Minibinder variants against an ArsR family regulator

The target was an ArsR family transcriptional regulator from Thermoprotei.

Target sequence: MSNINLTPHEIKYFSRKVRLKILHEDDDVVLMTAPNEDQLIEIIKELISEKPMNLREIHTILSGIASEDKIRRALLTLVENGLAVMDDDGRYSIVPEF

Starting binder: QLRLLFGMSEKELEKLLEKIGDILYDNYKEIEDSNSDQVILMLKNLVIFKIPKKDIKEMYKLAKKRGEKKFSVSEVRYLLEQALKAQQ

Predicted structure:
Amino acid sequence: MSNINLTPHEIKYFSRKVRLKILHEDDDVVLMTAPNEDQLIEIIKELISEKPMNLREIHTILSGIASEDKIRRALLTLVENGLAVMDDDGRYSIVPEF
Amino acid sequence: QLRLLFGMSEKELEKLLEKIGDILYDNYKEIEDSNSDQVILMLKNLVIFKIPKKDIKEMYKLAKKRGEKKFSVSEVRYLLEQALKAQQ
Repeated sequence: MSNINLTPHEIKYFSRKVRLKILHEDDDVVLMTAPNEDQLIEIIKELISEKPMNLREIHTILSGIASEDKIRRALLTLVENGLAVMDDDGRYSIVPEF
Repeated sequence: QLRLLFGMSEKELEKLLEKIGDILYDNYKEIEDSNSDQVILMLKNLVIFKIPKKDIKEMYKLAKKRGEKKFSVSEVRYLLEQALKAQQ
């Protein structure tokens, strides 16, 4: 557990995948908008669709772009809307679709 | 405190802060028009700041009131120091 923030590479990866806007990028500085609630929900859906994850694992990946509280709120929204379930070990996964 | 975080001289830090100010000012309209309450600023591939949009908006209003088309080094320094405090 030596690094709890996203690396620049991981931030670029997610910005492209969920279309976060990069406003400026050079060797020294990257400026982008943080994900809003809808974008964060999409990011989390992508992560847990690959494998079930608990809140700590999700936050480890996303700590540089979202607070734990925002991630917890997004997970609750997914569960309340029937899009995700939490297992007995606290891992979230996507409800399968056809 | 910022100097120690990056391990650089004050002169080097001031150049970086001036650059950040230009970047923030030049992109202000896109920042304000975004559907997000924060921007993410990553410096030297090492440090990430989560900066409230409202703080940038206040700085922009002051710059416009002064008739300036950039943010000062001291304004940017204050902005980043406040963002660090909020992250702790």

All structures and binding outcomes described here were predicted by computation, and none was checked by experiment.

The first variant carried Lys19→Met in the binder's second helix, and predicted binding was unchanged. The lysine had formed salt bridges with target Asp26 and Asp28 and rested against target Val29, whereas methionine only grazed the latter two. Ion pairs exposed to water often contribute little, which may be why these could be spared. The starting design remained the baseline.

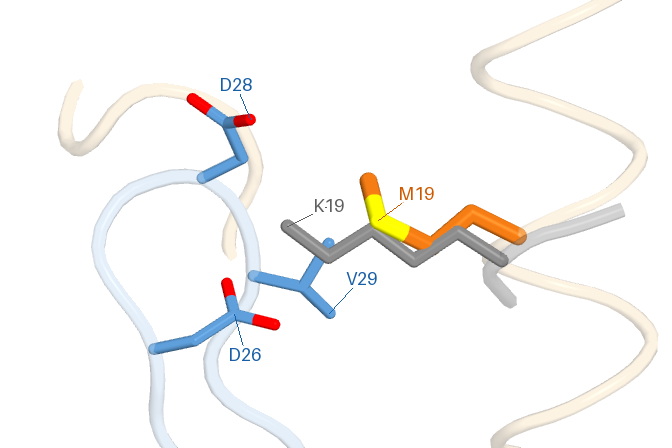
Binder Lys19→Met beside target Asp26, Asp28 and Val29, with the old side chain in gray, the new one in orange and target residues in blue. These views use one predicted model apiece and draw its polar contacts as dashes; a bond that most other predictions lack is treated as absent in the text.

Val39→Ala, in the binder's first strand, was predicted to bind neither better nor worse. Valine had lain against target Leu31, while the smaller alanine only brushed target Leu31, Met32 and Thr33. That bit of hydrophobic contact seemed dispensable, and the baseline stayed as it was.

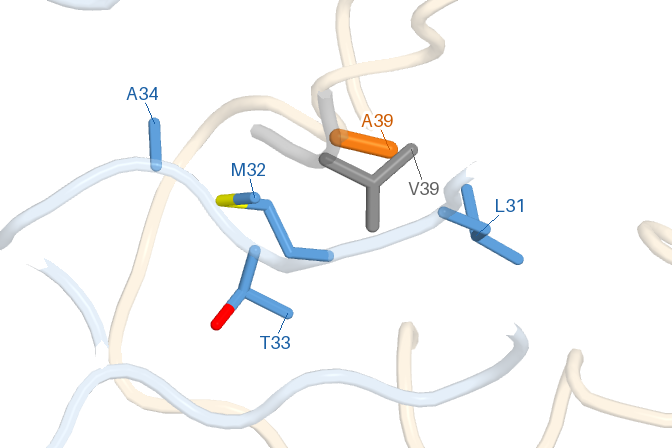
Binder Val39→Ala with target Leu31, Met32, Thr33 and Ala34.

Ile23→Met, in the second helix, was level with the baseline by the score and was not kept. Methionine covered the same target residues as isoleucine, His24, Val29 and Leu31, as might be expected of a similar nonpolar side chain. Elsewhere, binder Lys19 and Met42 lost their packing with target Val29 and Ile11, respectively.

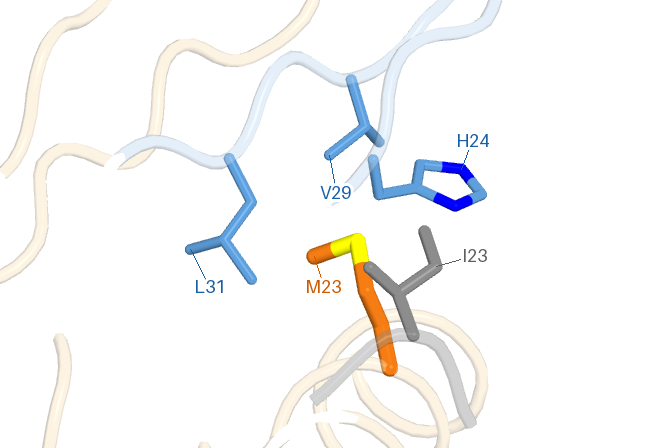
Binder Ile23→Met next to target His24, Val29 and Leu31.

With Ser36→Tyr, in the loop before the binder's first strand, predicted binding was reduced. Serine had hydrogen-bonded to the backbone of target Ala34. Tyrosine bonded to the backbone of target Pro35 instead and lay against target Ala34, Pro35, Asn36 and Lys70. Since the broader contact did not help, the original hydrogen bond or the fit of a small residue probably mattered more. Serine was retained.

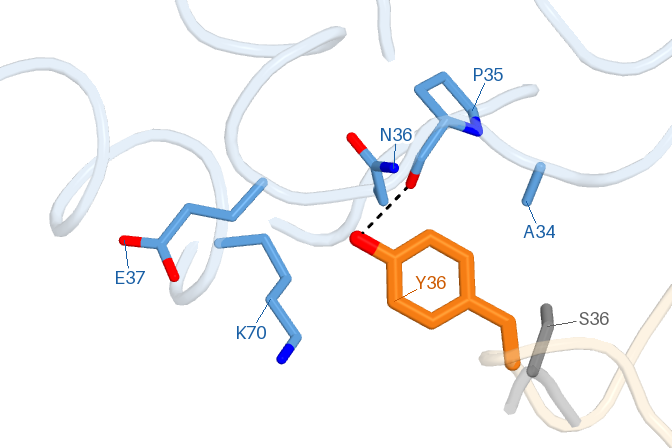
Binder Ser36→Tyr near target Ala34, Pro35, Asn36 and Lys70, with the old binder laid onto the new pose.

Gln38→Glu, at the start of the first strand, was predicted to stabilize the complex. The backbone hydrogen bond with target Ala34 persisted, and the new carboxylate added a salt bridge with target Lys70, already a partner of binder Asp37. Glutamine and glutamate have nearly the same shape, so charge was the likely source of the gain. Although binder Ser34 lost contact with target Thr33, this variant became the baseline.

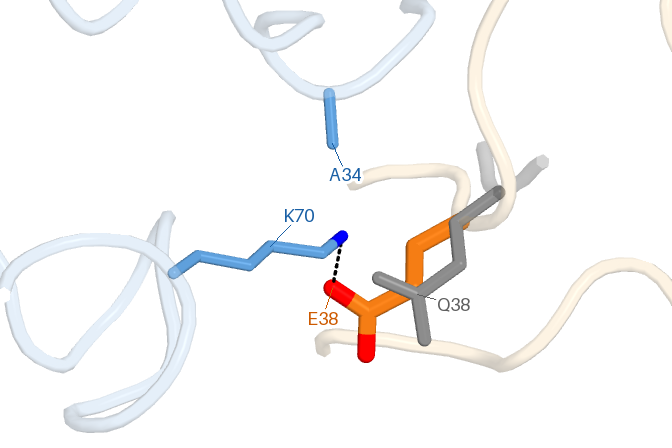
Binder Gln38→Glu with target Ala34 and Lys70.

Glu30→Gln, in the second helix, was neither favored nor disfavored by the calculation. Removing the charge cost a salt bridge with target Lys21, but the side chain still leaned on target Leu23. This ion pair apparently added little, and the baseline kept its glutamate.

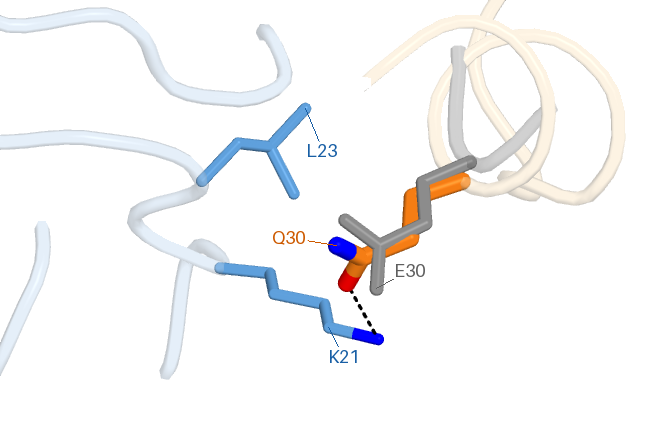
Binder Glu30→Gln beside target Lys21 and Leu23.

Ile40→Glu, in the middle of the first strand, was predicted to bind far worse. Isoleucine had nestled among target Met32, Ala34 and Ile65. Glutamate kept the backbone hydrogen bond and packing with Met32 but lost the other two partners. The salt bridges from binder Asp37 and Glu38 to target Lys70 also disappeared, as did the hydrogen bond from binder Lys50 to target Ser63, while binder Ser34 regained target Thr33. Burying a charge among nonpolar groups is costly, and here it seems to have unsettled the surrounding interface too. The mutation was dropped.

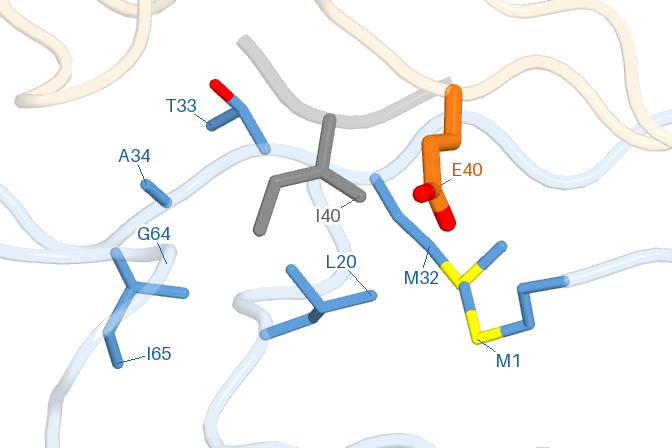
Binder Ile40→Glu among target residues including Met32, Ala34 and Ile65.

Lys50→Gln, in the binder's second strand, left predicted binding unchanged. Like lysine, glutamine hydrogen-bonded to the backbone of target Ser63 and touched target Ile65, and it added contact with target Gly64. A neutral donor could apparently stand in for the charged one, but it was not carried forward.

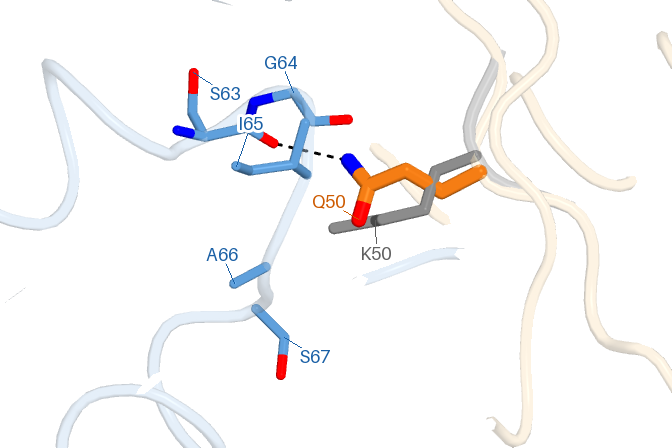
Binder Lys50→Gln along target residues Ser63 to Ser67.

The variant with Val39→Ile, in the first strand, was equivalent to the baseline by the score. The extra carbon found no new partner, as both side chains sat against target Leu31. Binder Asn27 shifted from target Leu23 to Leu31, and binder Ile48 reached target Ile4. Valine stayed in place.

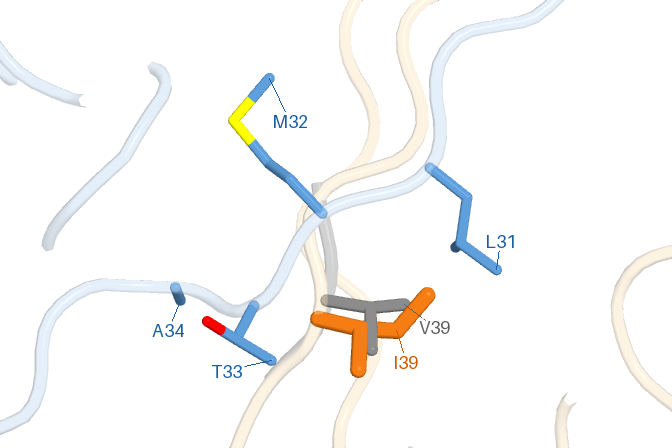
Binder Val39→Ile facing target residues Leu31 to Ala34.

Asn35→Asp, in the loop before the first strand, improved predicted binding. With asparagine, the hydrogen bond to target Asn36 had come from the binder's backbone. Aspartate bonded to that residue through its side chain and also packed against it, while binder Ile48 gained contact with target Pro8. A carboxylate is a strong hydrogen-bond acceptor and may have suited the target's amide better. The mutation joined Glu38 in the baseline.

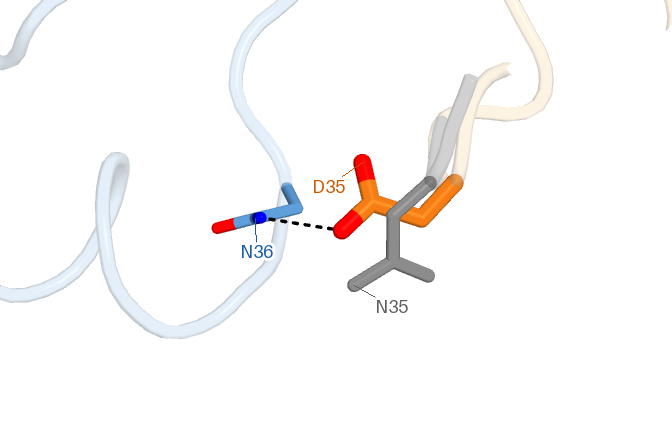
Binder Asn35→Asp beside target Asn36.

In the same loop, Asp37→Ser was predicted neither to stabilize nor to destabilize the complex. A hydrogen bond replaced the salt bridge with target Lys70, and binder Met42 lost its packing with target Val30. With binder Glu38 also pairing with that lysine, a neutral polar partner may have been enough here. The baseline was left alone.

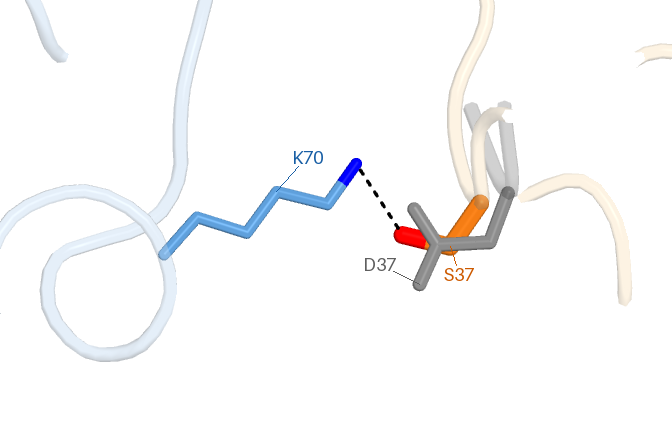
Binder Asp37→Ser next to target Lys70.

Lys50→Arg, in the second strand, was favored by the calculation. In the current baseline, lysine lay along target Gly64, Ile65 and Ala66 without its earlier hydrogen bond to the backbone of target Ser63. Arginine kept those contacts, made that bond and extended to target Ser67, and binder Ile48 picked up target Gly64. Glutamine had made the same bond without benefit, so the longer reach and broad guanidinium group of arginine were plausible contributors. This variant became the baseline.

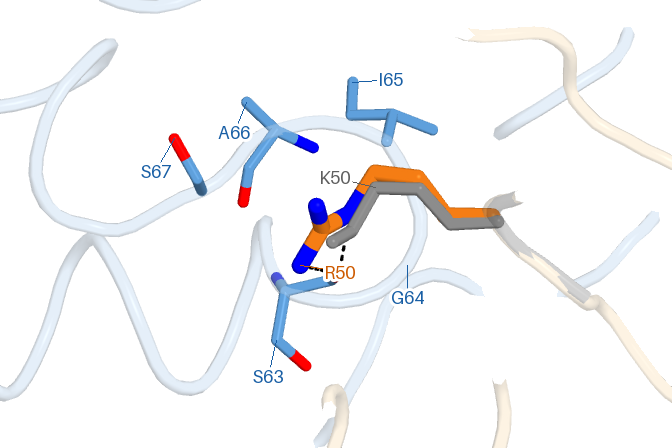
Binder Lys50→Arg with target Ser63, Gly64, Ile65, Ala66 and Ser67.

After Leu46→Gly, also in the second strand, predicted binding was about the same. Leucine had only skimmed target Pro8, as did glycine, so there was probably little interface to lose. Binder Met42 gained contact with target Ile11, and binder Lys19 lost contact with target Val29. The mutation was not adopted.

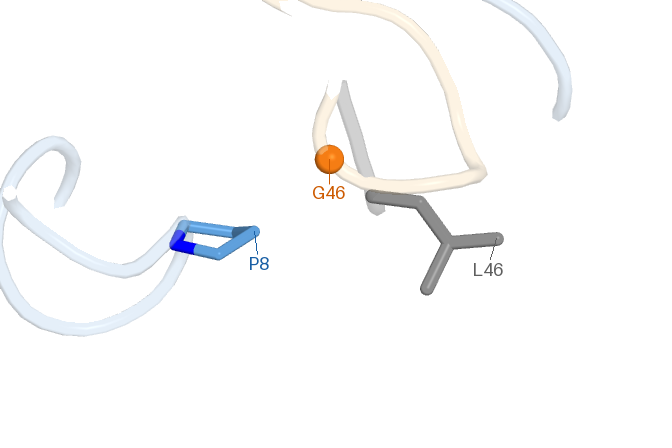
Binder Leu46→Gly near target Pro8.

Val39→Leu, in the first strand, was predicted to bind about as well as the baseline and was set aside. Leucine kept the contact with target Leu31 and added target Thr33. Binder Glu30 formed a salt bridge with target Lys21, while binder Ile48 came away from target Gly64. Together with alanine and isoleucine, this suggested that the position was insensitive to size among these aliphatic residues.

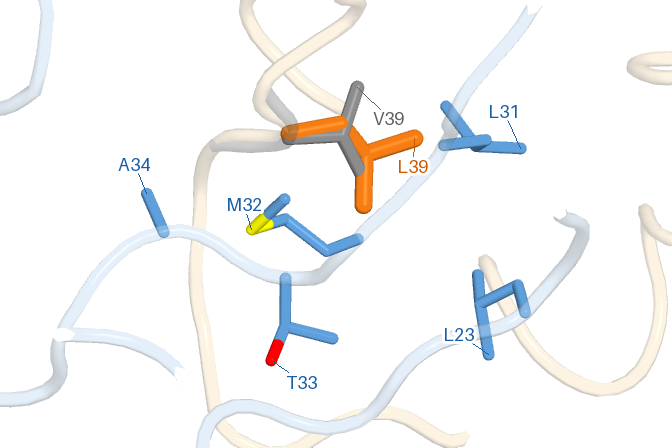
Binder Val39→Leu with target Leu23 and Leu31 to Ala34.

Glu38→Met, at the start of the same strand, was inferior by the score. The backbone hydrogen bond with target Ala34 survived, but the salt bridge with target Lys70 was gone. Binder Ile48 and Arg50 also lost contact with target Gly64 and Ser67, respectively. Both neutral residues seen here, glutamine and methionine, ranked below glutamate, which supported charge as the explanation. Glutamate was retained.

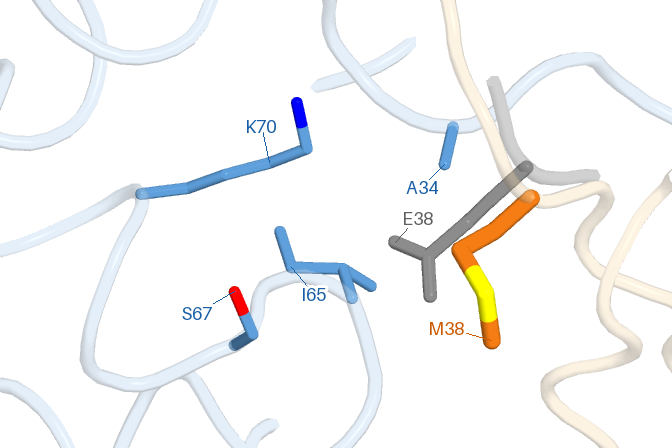
Binder Glu38→Met among target Ala34, Ile65, Ser67 and Lys70.

For Ile23→Gln, in the second helix, the calculation showed no preference. Glutamine gave up the packing with target Val29 and Leu31 but stayed against target His24 and hydrogen-bonded to it. Binder Glu30 gained a salt bridge with target Lys21, and binder Ile31 met target Leu23. These additions may have offset the lost hydrophobic contact, and isoleucine was kept.

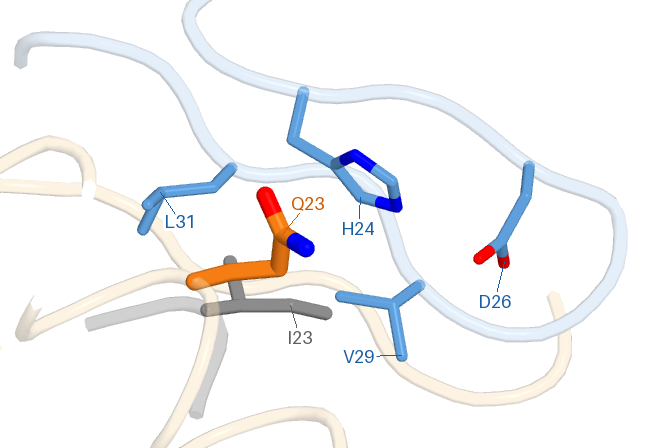
Binder Ile23→Gln beside target His24, Asp26, Val29 and Leu31.

The best design combined Asn35→Asp, Gln38→Glu and Lys50→Arg. It was predicted to bind far better than the starting binder, and its interface was modelled with confidence.

Final binder: QLRLLFGMSEKELEKLLEKIGDILYDNYKEIEDSDSDEVILMLKNLVIFRIPKKDIKEMYKLAKKRGEKKFSVSEVRYLLEQALKAQQ

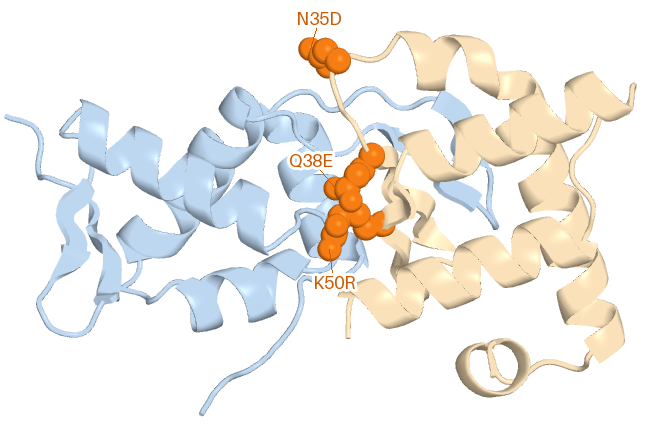
The final complex, with the target in pale blue, the binder in pale orange and binder Asp35, Glu38 and Arg50 as orange spheres.

Overall, the predictions favored a binder whose first strand paired with the target's backbone, with hydrogen bonds from binder residues 38, 40, 42 and 44 to target Ala34, Met32, Val30 and Asp28. Position 40 appeared to need a hydrophobic side chain such as isoleucine against target Met32, Ala34 and Ile65. Around this core, the calculation preferred glutamate at binder position 38 for target Lys70, aspartate at 35 for target Asn36, serine at 36 for the backbone of target Ala34, and arginine at 50 along target Ser63 to Ser67.

Binder Leu24, Leu41, Met42, Leu43 and Ile48 supplied further nonpolar contact but were never varied, while positions 19, 23, 30, 37, 39 and 46 tolerated the mutations tried. The predictions argued against a bulky aromatic at binder position 36, against losing the negative charge at 38 and, most strongly, against placing a carboxylate at 40.